A nanobody against the DNA/RNA-binding protein Alba

The surface covered by this nanobody lay mostly on the strands of Alba, here from a TACK group archaeon, and extended to the acidic N-terminal tail, one side of a helix and an acidic loop. All structures and effects on binding described here were computed by structure prediction, not measured in a laboratory.

Target sequence: MEESALIIVSTKKPVMNYVTACVTAFNSGHRKLLLRARGRSISSAVDVVNLLKSGFLSGLKVERVGVGSEDVDGGNDPVSFIEIEISRP

Starting nanobody: QVQLVESGGGLVQPGGRLRLSCAASGFRSPGQAMQWYRQSPGTERELVAAIDNIIGNTDYGDSVKGRFTISRDNAKTTVYLEMNSLKPEDTATYYCSARNGFKSYWGRGTQVTVSS

Computed backbone of the complex, before any changes:
Amino acid sequence: MEESALIIVSTKKPVMNYVTACVTAFNSGHRKLLLRARGRSISSAVDVVNLLKSGFLSGLKVERVGVGSEDVDGGNDPVSFIEIEISRP
Amino acid sequence: QVQLVESGGGLVQPGGRLRLSCAASGFRSPGQAMQWYRQSPGTERELVAAIDNIIGNTDYGDSVKGRFTISRDNAKTTVYLEMNSLKPEDTATYYCSARNGFKSYWGRGTQVTVSS
């Protein structure tokens, strides 16, 4: 079973930090990565994928996109999340 | 066979502390992305803390931020949750979870009770 390593994307770091982390992870031998983000960080995760596709890893494949919501504050309104699985050909 | 085993739960007074452990086995490699969730009766399971496998980024539920800390051992087979300044609303069953892509694995849970 091929494993997909997780990167938590947040707004605490610039988008380019996550782009670099993905490139480094692929270069170190990971074949699949899962980008997870919630709330306002969702757009950052999409930005990371778009930057990878356009400028860093031509041929990057988006394997699967998952969307949903989860409780992160004791029964208050749940927070939306995205998970984007990517691979290098 | 994947197994996740939580330990360290118990009864504690408000303001107290506990350390939960989750031992992971049966994965092809160590260092899985790990999360802690909790659930009280009559509520949905909620995210408490997460740590990723690539850069070690962490995420925390809003109600525990600043009080709880997720970490893992050097061998990356055990993940911990340090719980400080415990409150009665932290009373719940705490579950360890691991991710491999879109697959999630769950432990059986450990009870934490903060009595006032």

Residues are numbered sequentially along each chain, without an antibody numbering scheme. In the starting model, the binder's CDR2 ran along target residues A5 to I8, CDR1 and CDR3 met the tail, CDR3 also reached the strands carrying L34 and E83, and the framework lay against target E70 to G74. Every mutation was in the binder, and each variant was compared with the baseline, the best design up to that point.

With R28->A + K103->Q engineered into the binder, the target was predicted to find it an essentially unchanged partner. R28 in CDR1 and K103 in CDR3 had both rested against target M1, and the backbone of R28 had hydrogen-bonded to target E3. Neither replacement kept a steady contact, suggesting that these contacts with the tail contributed little. The starting design remained the baseline.

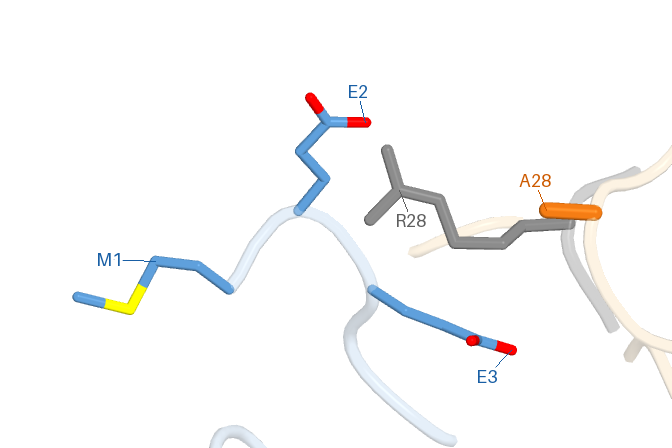
R28->A beside target M1, E2 and E3, with the old side chain gray, the new one orange and target residues blue. Only one of the repeated predictions is pictured each time, with dashes for its possible hydrogen bonds; the text counts only contacts that most of the models share.

Relative to the baseline, N100->D made the predicted interaction far weaker. N100 in CDR3 had lain against target E3 and hydrogen-bonded to the backbone of target S4. The variant could not be placed reliably on Alba. Aspartate plausibly brought repulsion from the acidic tail, and it lacks asparagine's side-chain hydrogen-bond donor.

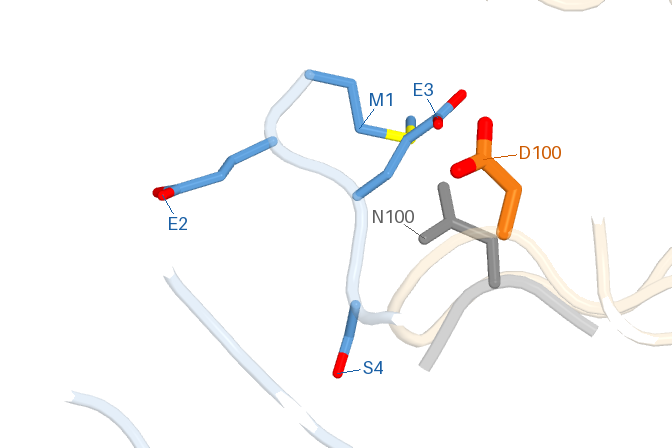
N100->D laid onto the earlier pose, near target M1 to S4.

A33->S + Y105->L sharply lowered predicted affinity. A33 in CDR1 had sat against target L6, while Y105 in CDR3 only grazed target M1. No dependable binding arrangement emerged. A hydroxyl may have fitted poorly beside the leucine, but the two mutations could not be separated.

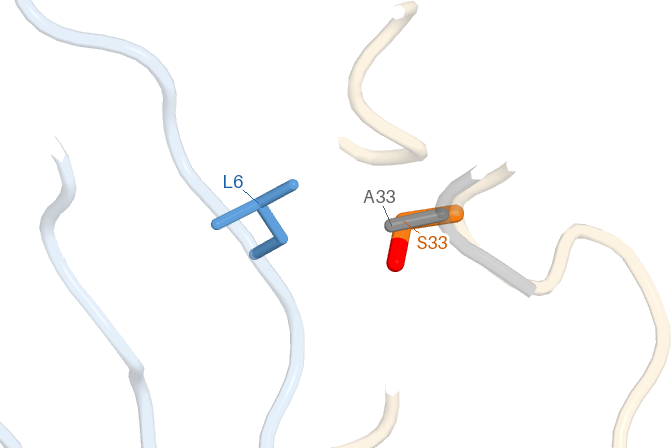
A33->S next to target L6.

When the binder took on R28->W + D59->Y, the result was a large loss of predicted binding, with no trustworthy model of the complex. R28 had contacted the tail, and D59 in CDR2 had touched target I8 and formed a salt bridge with target R38. Tyrosine cannot supply that charge pair, a plausible cause, although the bulky tryptophan could also have contributed.

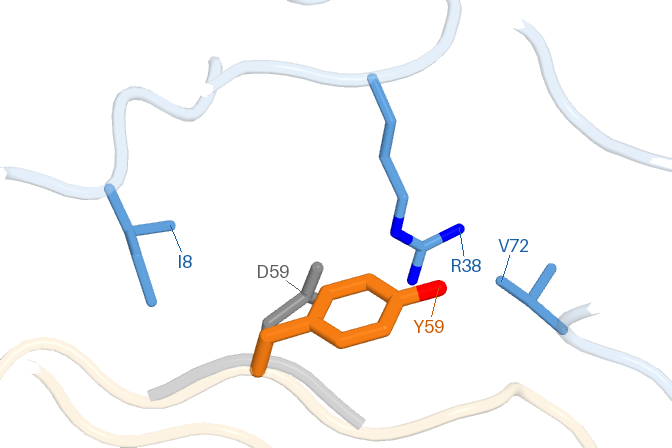
D59->Y laid onto the earlier pose, near target I8, R38 and V72.

The binder carrying A33->I greatly underperformed the baseline in predicted binding, and its position on Alba became uncertain. Isoleucine might seem a natural partner for target L6, but where alanine's methyl group already made contact, a branched side chain probably had too little room.

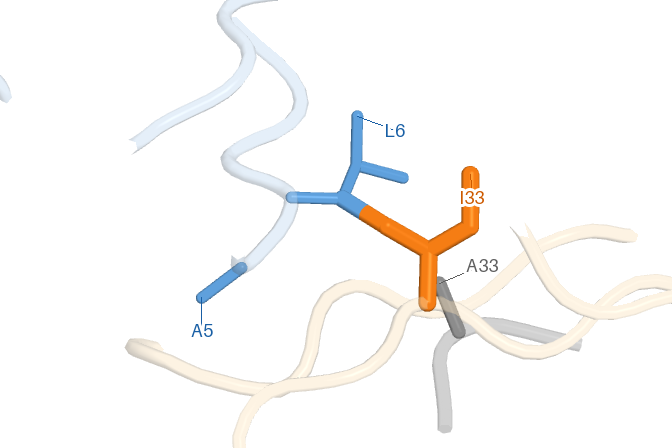
A33->I beside target A5 and L6.

What F102->Q did was greatly reduce predicted binding. The ring of F102 in CDR3 had spread across target L34, R64, G66, E83 and E85, and without it no convincing complex formed. Even charged residues have nonpolar stems on which a flat ring can lie, and flexible, polar glutamine probably covered these poorly.

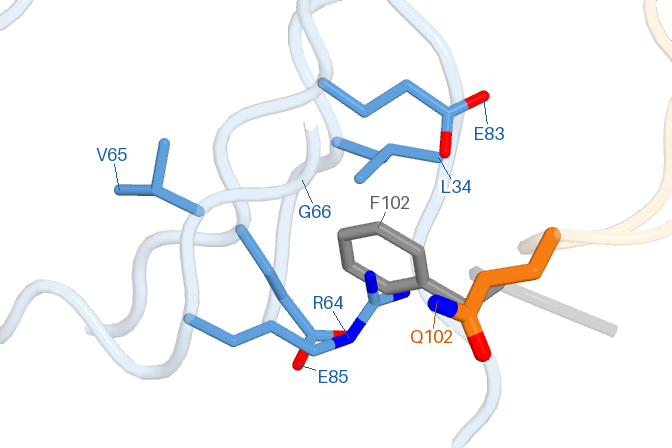
F102->Q among target L34, R64, V65, G66, E83 and E85.

Given I54->F, the target was expected to find the binder a much looser partner. I54 in CDR2 had nestled among target A5, I7, A25 and H30 while its backbone hydrogen-bonded to target L6. The variant found no reliable placement, suggesting that this largely nonpolar hollow between strand and helix was too small for a rigid ring.

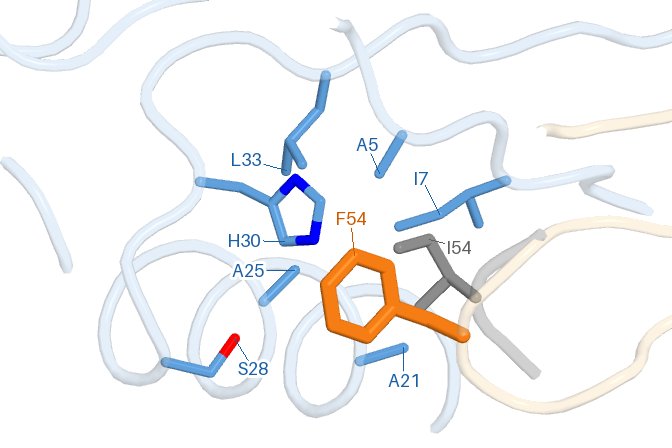
I54->F among target A5, I7, A21, A25, H30 and L33.

Compared with the baseline, R28->F + P30->S made the modelled interaction stronger. F28 lay against target E3, replacing arginine's contact with M1 and its backbone hydrogen bond. S30 brushed target E3 and H30, where proline had made no steady contact, while binder N53 stopped packing against target L6. The ring may have packed better, or removing proline may have let CDR1 relax; neither mutation was tested alone. This variant became the baseline.

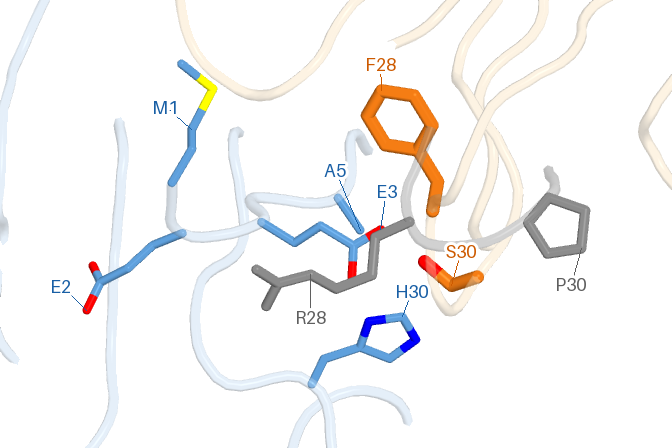
R28->F + P30->S near target M1, E2, E3, A5 and H30.

F28->Y + N53->R steeply lowered computed affinity, leaving no credible complex. F28 had contacted target E3, while N53 in CDR2 had rested on target A5 and hydrogen-bonded to the backbone of target L6. A long arginine may have disturbed this close pairing, although the added hydroxyl at position 28 could not be ruled out.

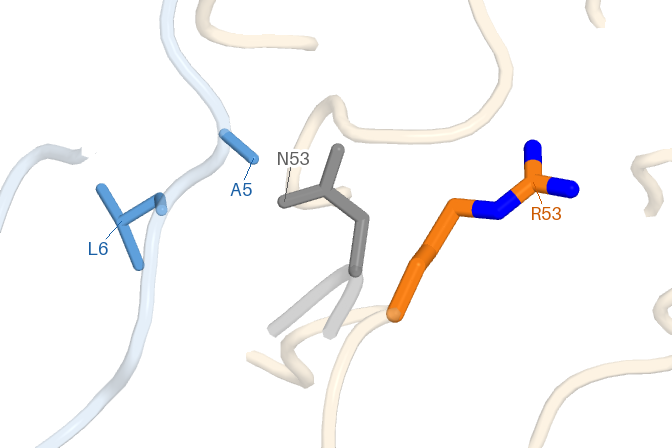
N53->R alongside target A5 and L6.

Taking on S29->T brought a loss of predicted binding. Neither residue at this CDR1 position touched the target steadily in these models. Elsewhere, binder L47 gained contact with target R38 but lost its packing on E70 and its backbone bond to D71, and binder E46 lost its bond to target G74. The local contacts did not explain these distant shifts.

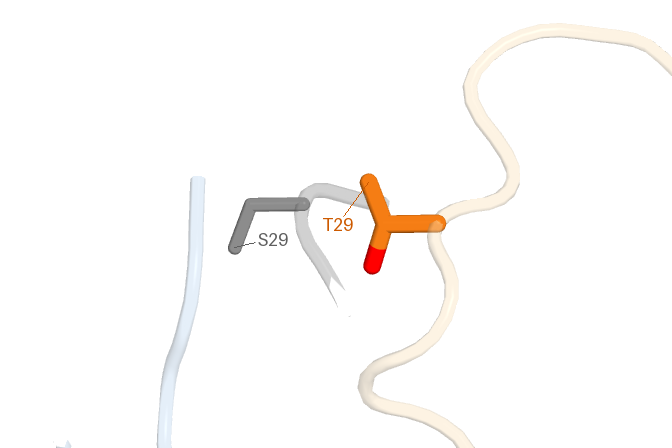
S29->T with the old binder laid onto the new pose, and no target residue near enough to draw.

The variant carrying R99->K outperformed the baseline in modelled binding. Like arginine, lysine at this CDR3 position formed a salt bridge with target E83 and sat near the similarly charged target R36, but it also packed against target L34. Its slimmer end presumably fitted better while preserving the charge pair. K99 was carried into the new baseline.

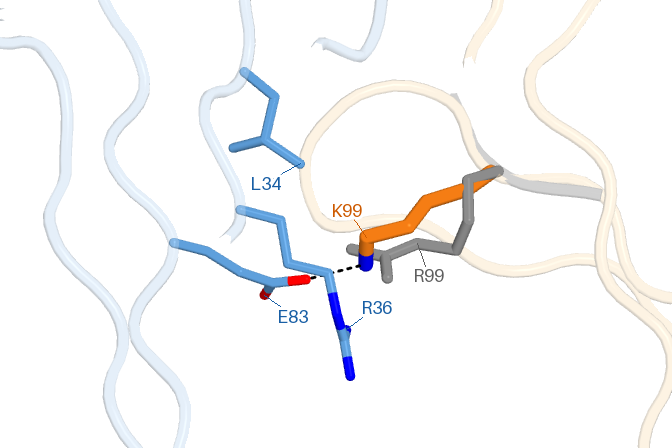
R99->K near target L34, R36 and E83.

The effect of F28->T + K99->R was to reduce predicted binding. F28, by now resting on target M1 and E3, gave way to a threonine hydrogen-bonded to E3, and binder S29 also bonded to E3. Arginine kept the salt bridge with target E83 but lost L34. Binder I54 also lost target L33, and binder N100 its bond to the backbone of target E2. The decline fitted the earlier preference for lysine, so threonine's share was unclear.

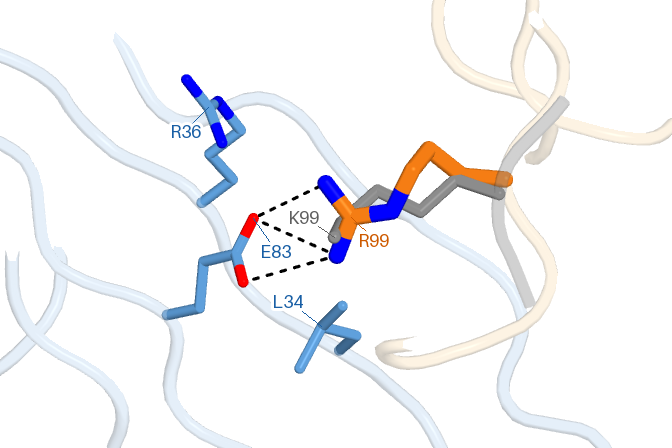
K99->R beside target L34, R36 and E83.

With K99->R + N100->R built in, the target was predicted to find the binder a far looser partner, with no well-defined complex. K99 had contacted target L34 and E83, and N100 had bonded to the backbone of target E2 and S4. Earlier designs had tolerated R99, which cast suspicion on position 100. Since aspartate had also fared badly there, asparagine's size and hydrogen bonding probably mattered more than charge complementarity with the tail.

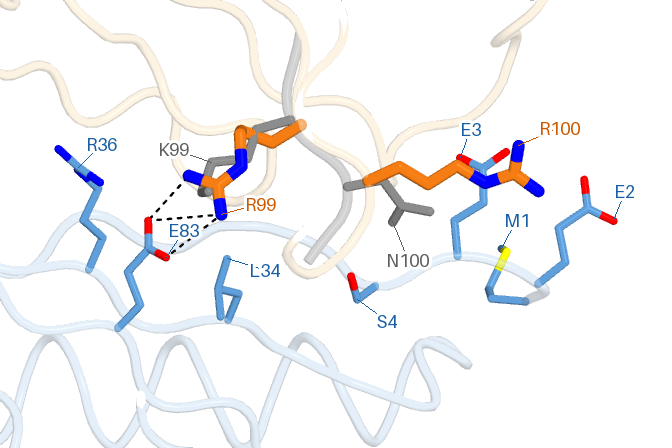
K99->R + N100->R near target M1 to S4, L34, R36 and E83.

Against the baseline, D52->S made the computed interaction much weaker. D52 in CDR2 had lain along target L6, I7 and I8, hydrogen-bonding to the backbone of I8. No reliable arrangement survived, perhaps because the shorter, neutral serine could not anchor that backbone as well.

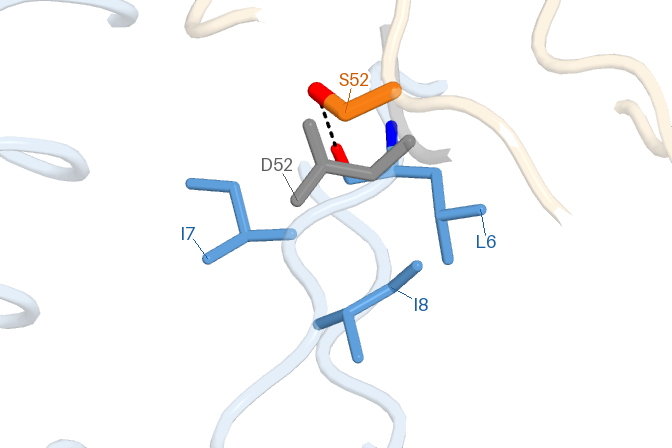
D52->S along target L6, I7 and I8.

A33->G raised predicted affinity. Glycine only skimmed target L6, where alanine had packed against it. Binder I54 lost its backbone bond to L6, and binder K65 came near the similarly charged target K12. These contacts did not explain the gain, although the result with isoleucine also suggested that space here was scarce. G33 joined the baseline.

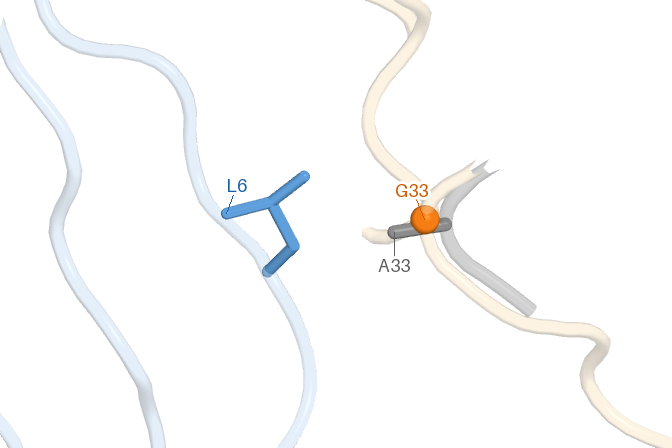
A33->G opposite target L6.

When the binder took on K99->A, the result was a severe loss of predicted binding and no dependable complex. Alanine could neither pair with target E83 nor reach as far toward target L34. Those contacts apparently outweighed any relief from removing a positive charge near target R36.

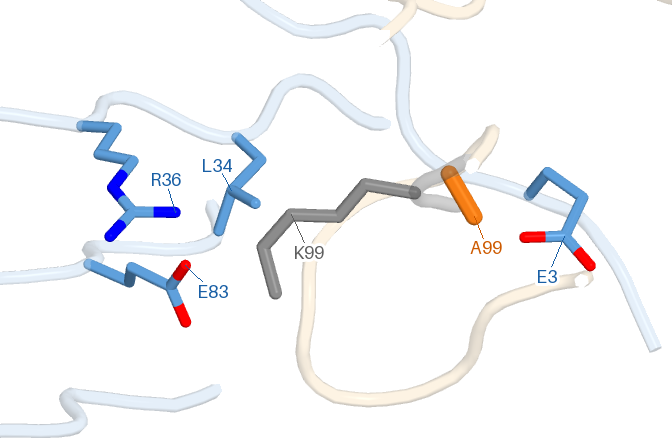
K99->A near target E3, L34, R36 and E83.

The best design overall carried R28->F + P30->S + A33->G + R99->K. Its interface was confidently modelled, and its predicted binding was far better than that of the starting nanobody.

Final sequence: QVQLVESGGGLVQPGGRLRLSCAASGFFSSGQGMQWYRQSPGTERELVAAIDNIIGNTDYGDSVKGRFTISRDNAKTTVYLEMNSLKPEDTATYYCSAKNGFKSYWGRGTQVTVSS

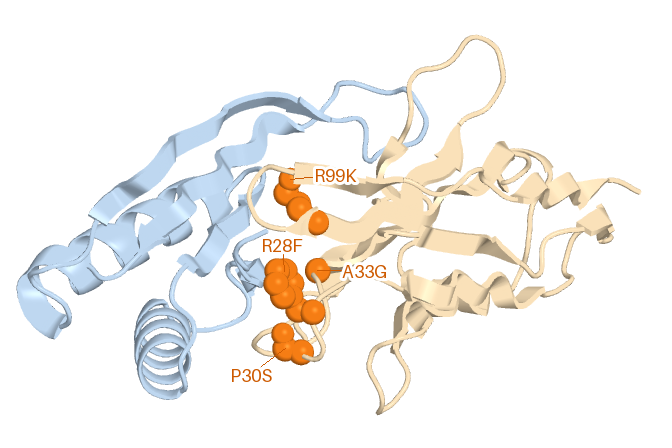
The final complex, with Alba pale blue, the binder pale orange and side chains that differ from the start as orange spheres.

The predictions favored a binder that fitted closely along Alba's strands. In CDR2, that meant aspartate at 52 against the backbone of target I8 and a compact hydrophobic isoleucine at 54. Asparagine at 53 and aspartate at 59, paired with target R38, also seemed worth keeping, though each was changed only alongside another mutation. In CDR3, they favored lysine at 99 for target E83 and L34, neutral asparagine at 100 for the tail's backbone, and an aromatic ring at 102. In CDR1, they favored phenylalanine at 28 together with serine at 30, serine over threonine at 29, and glycine at 33. The changes to avoid were extra bulk at 33 or 54, either charge at 100, shortening 52, removing the ring at 102, and losing the positive charge at 99.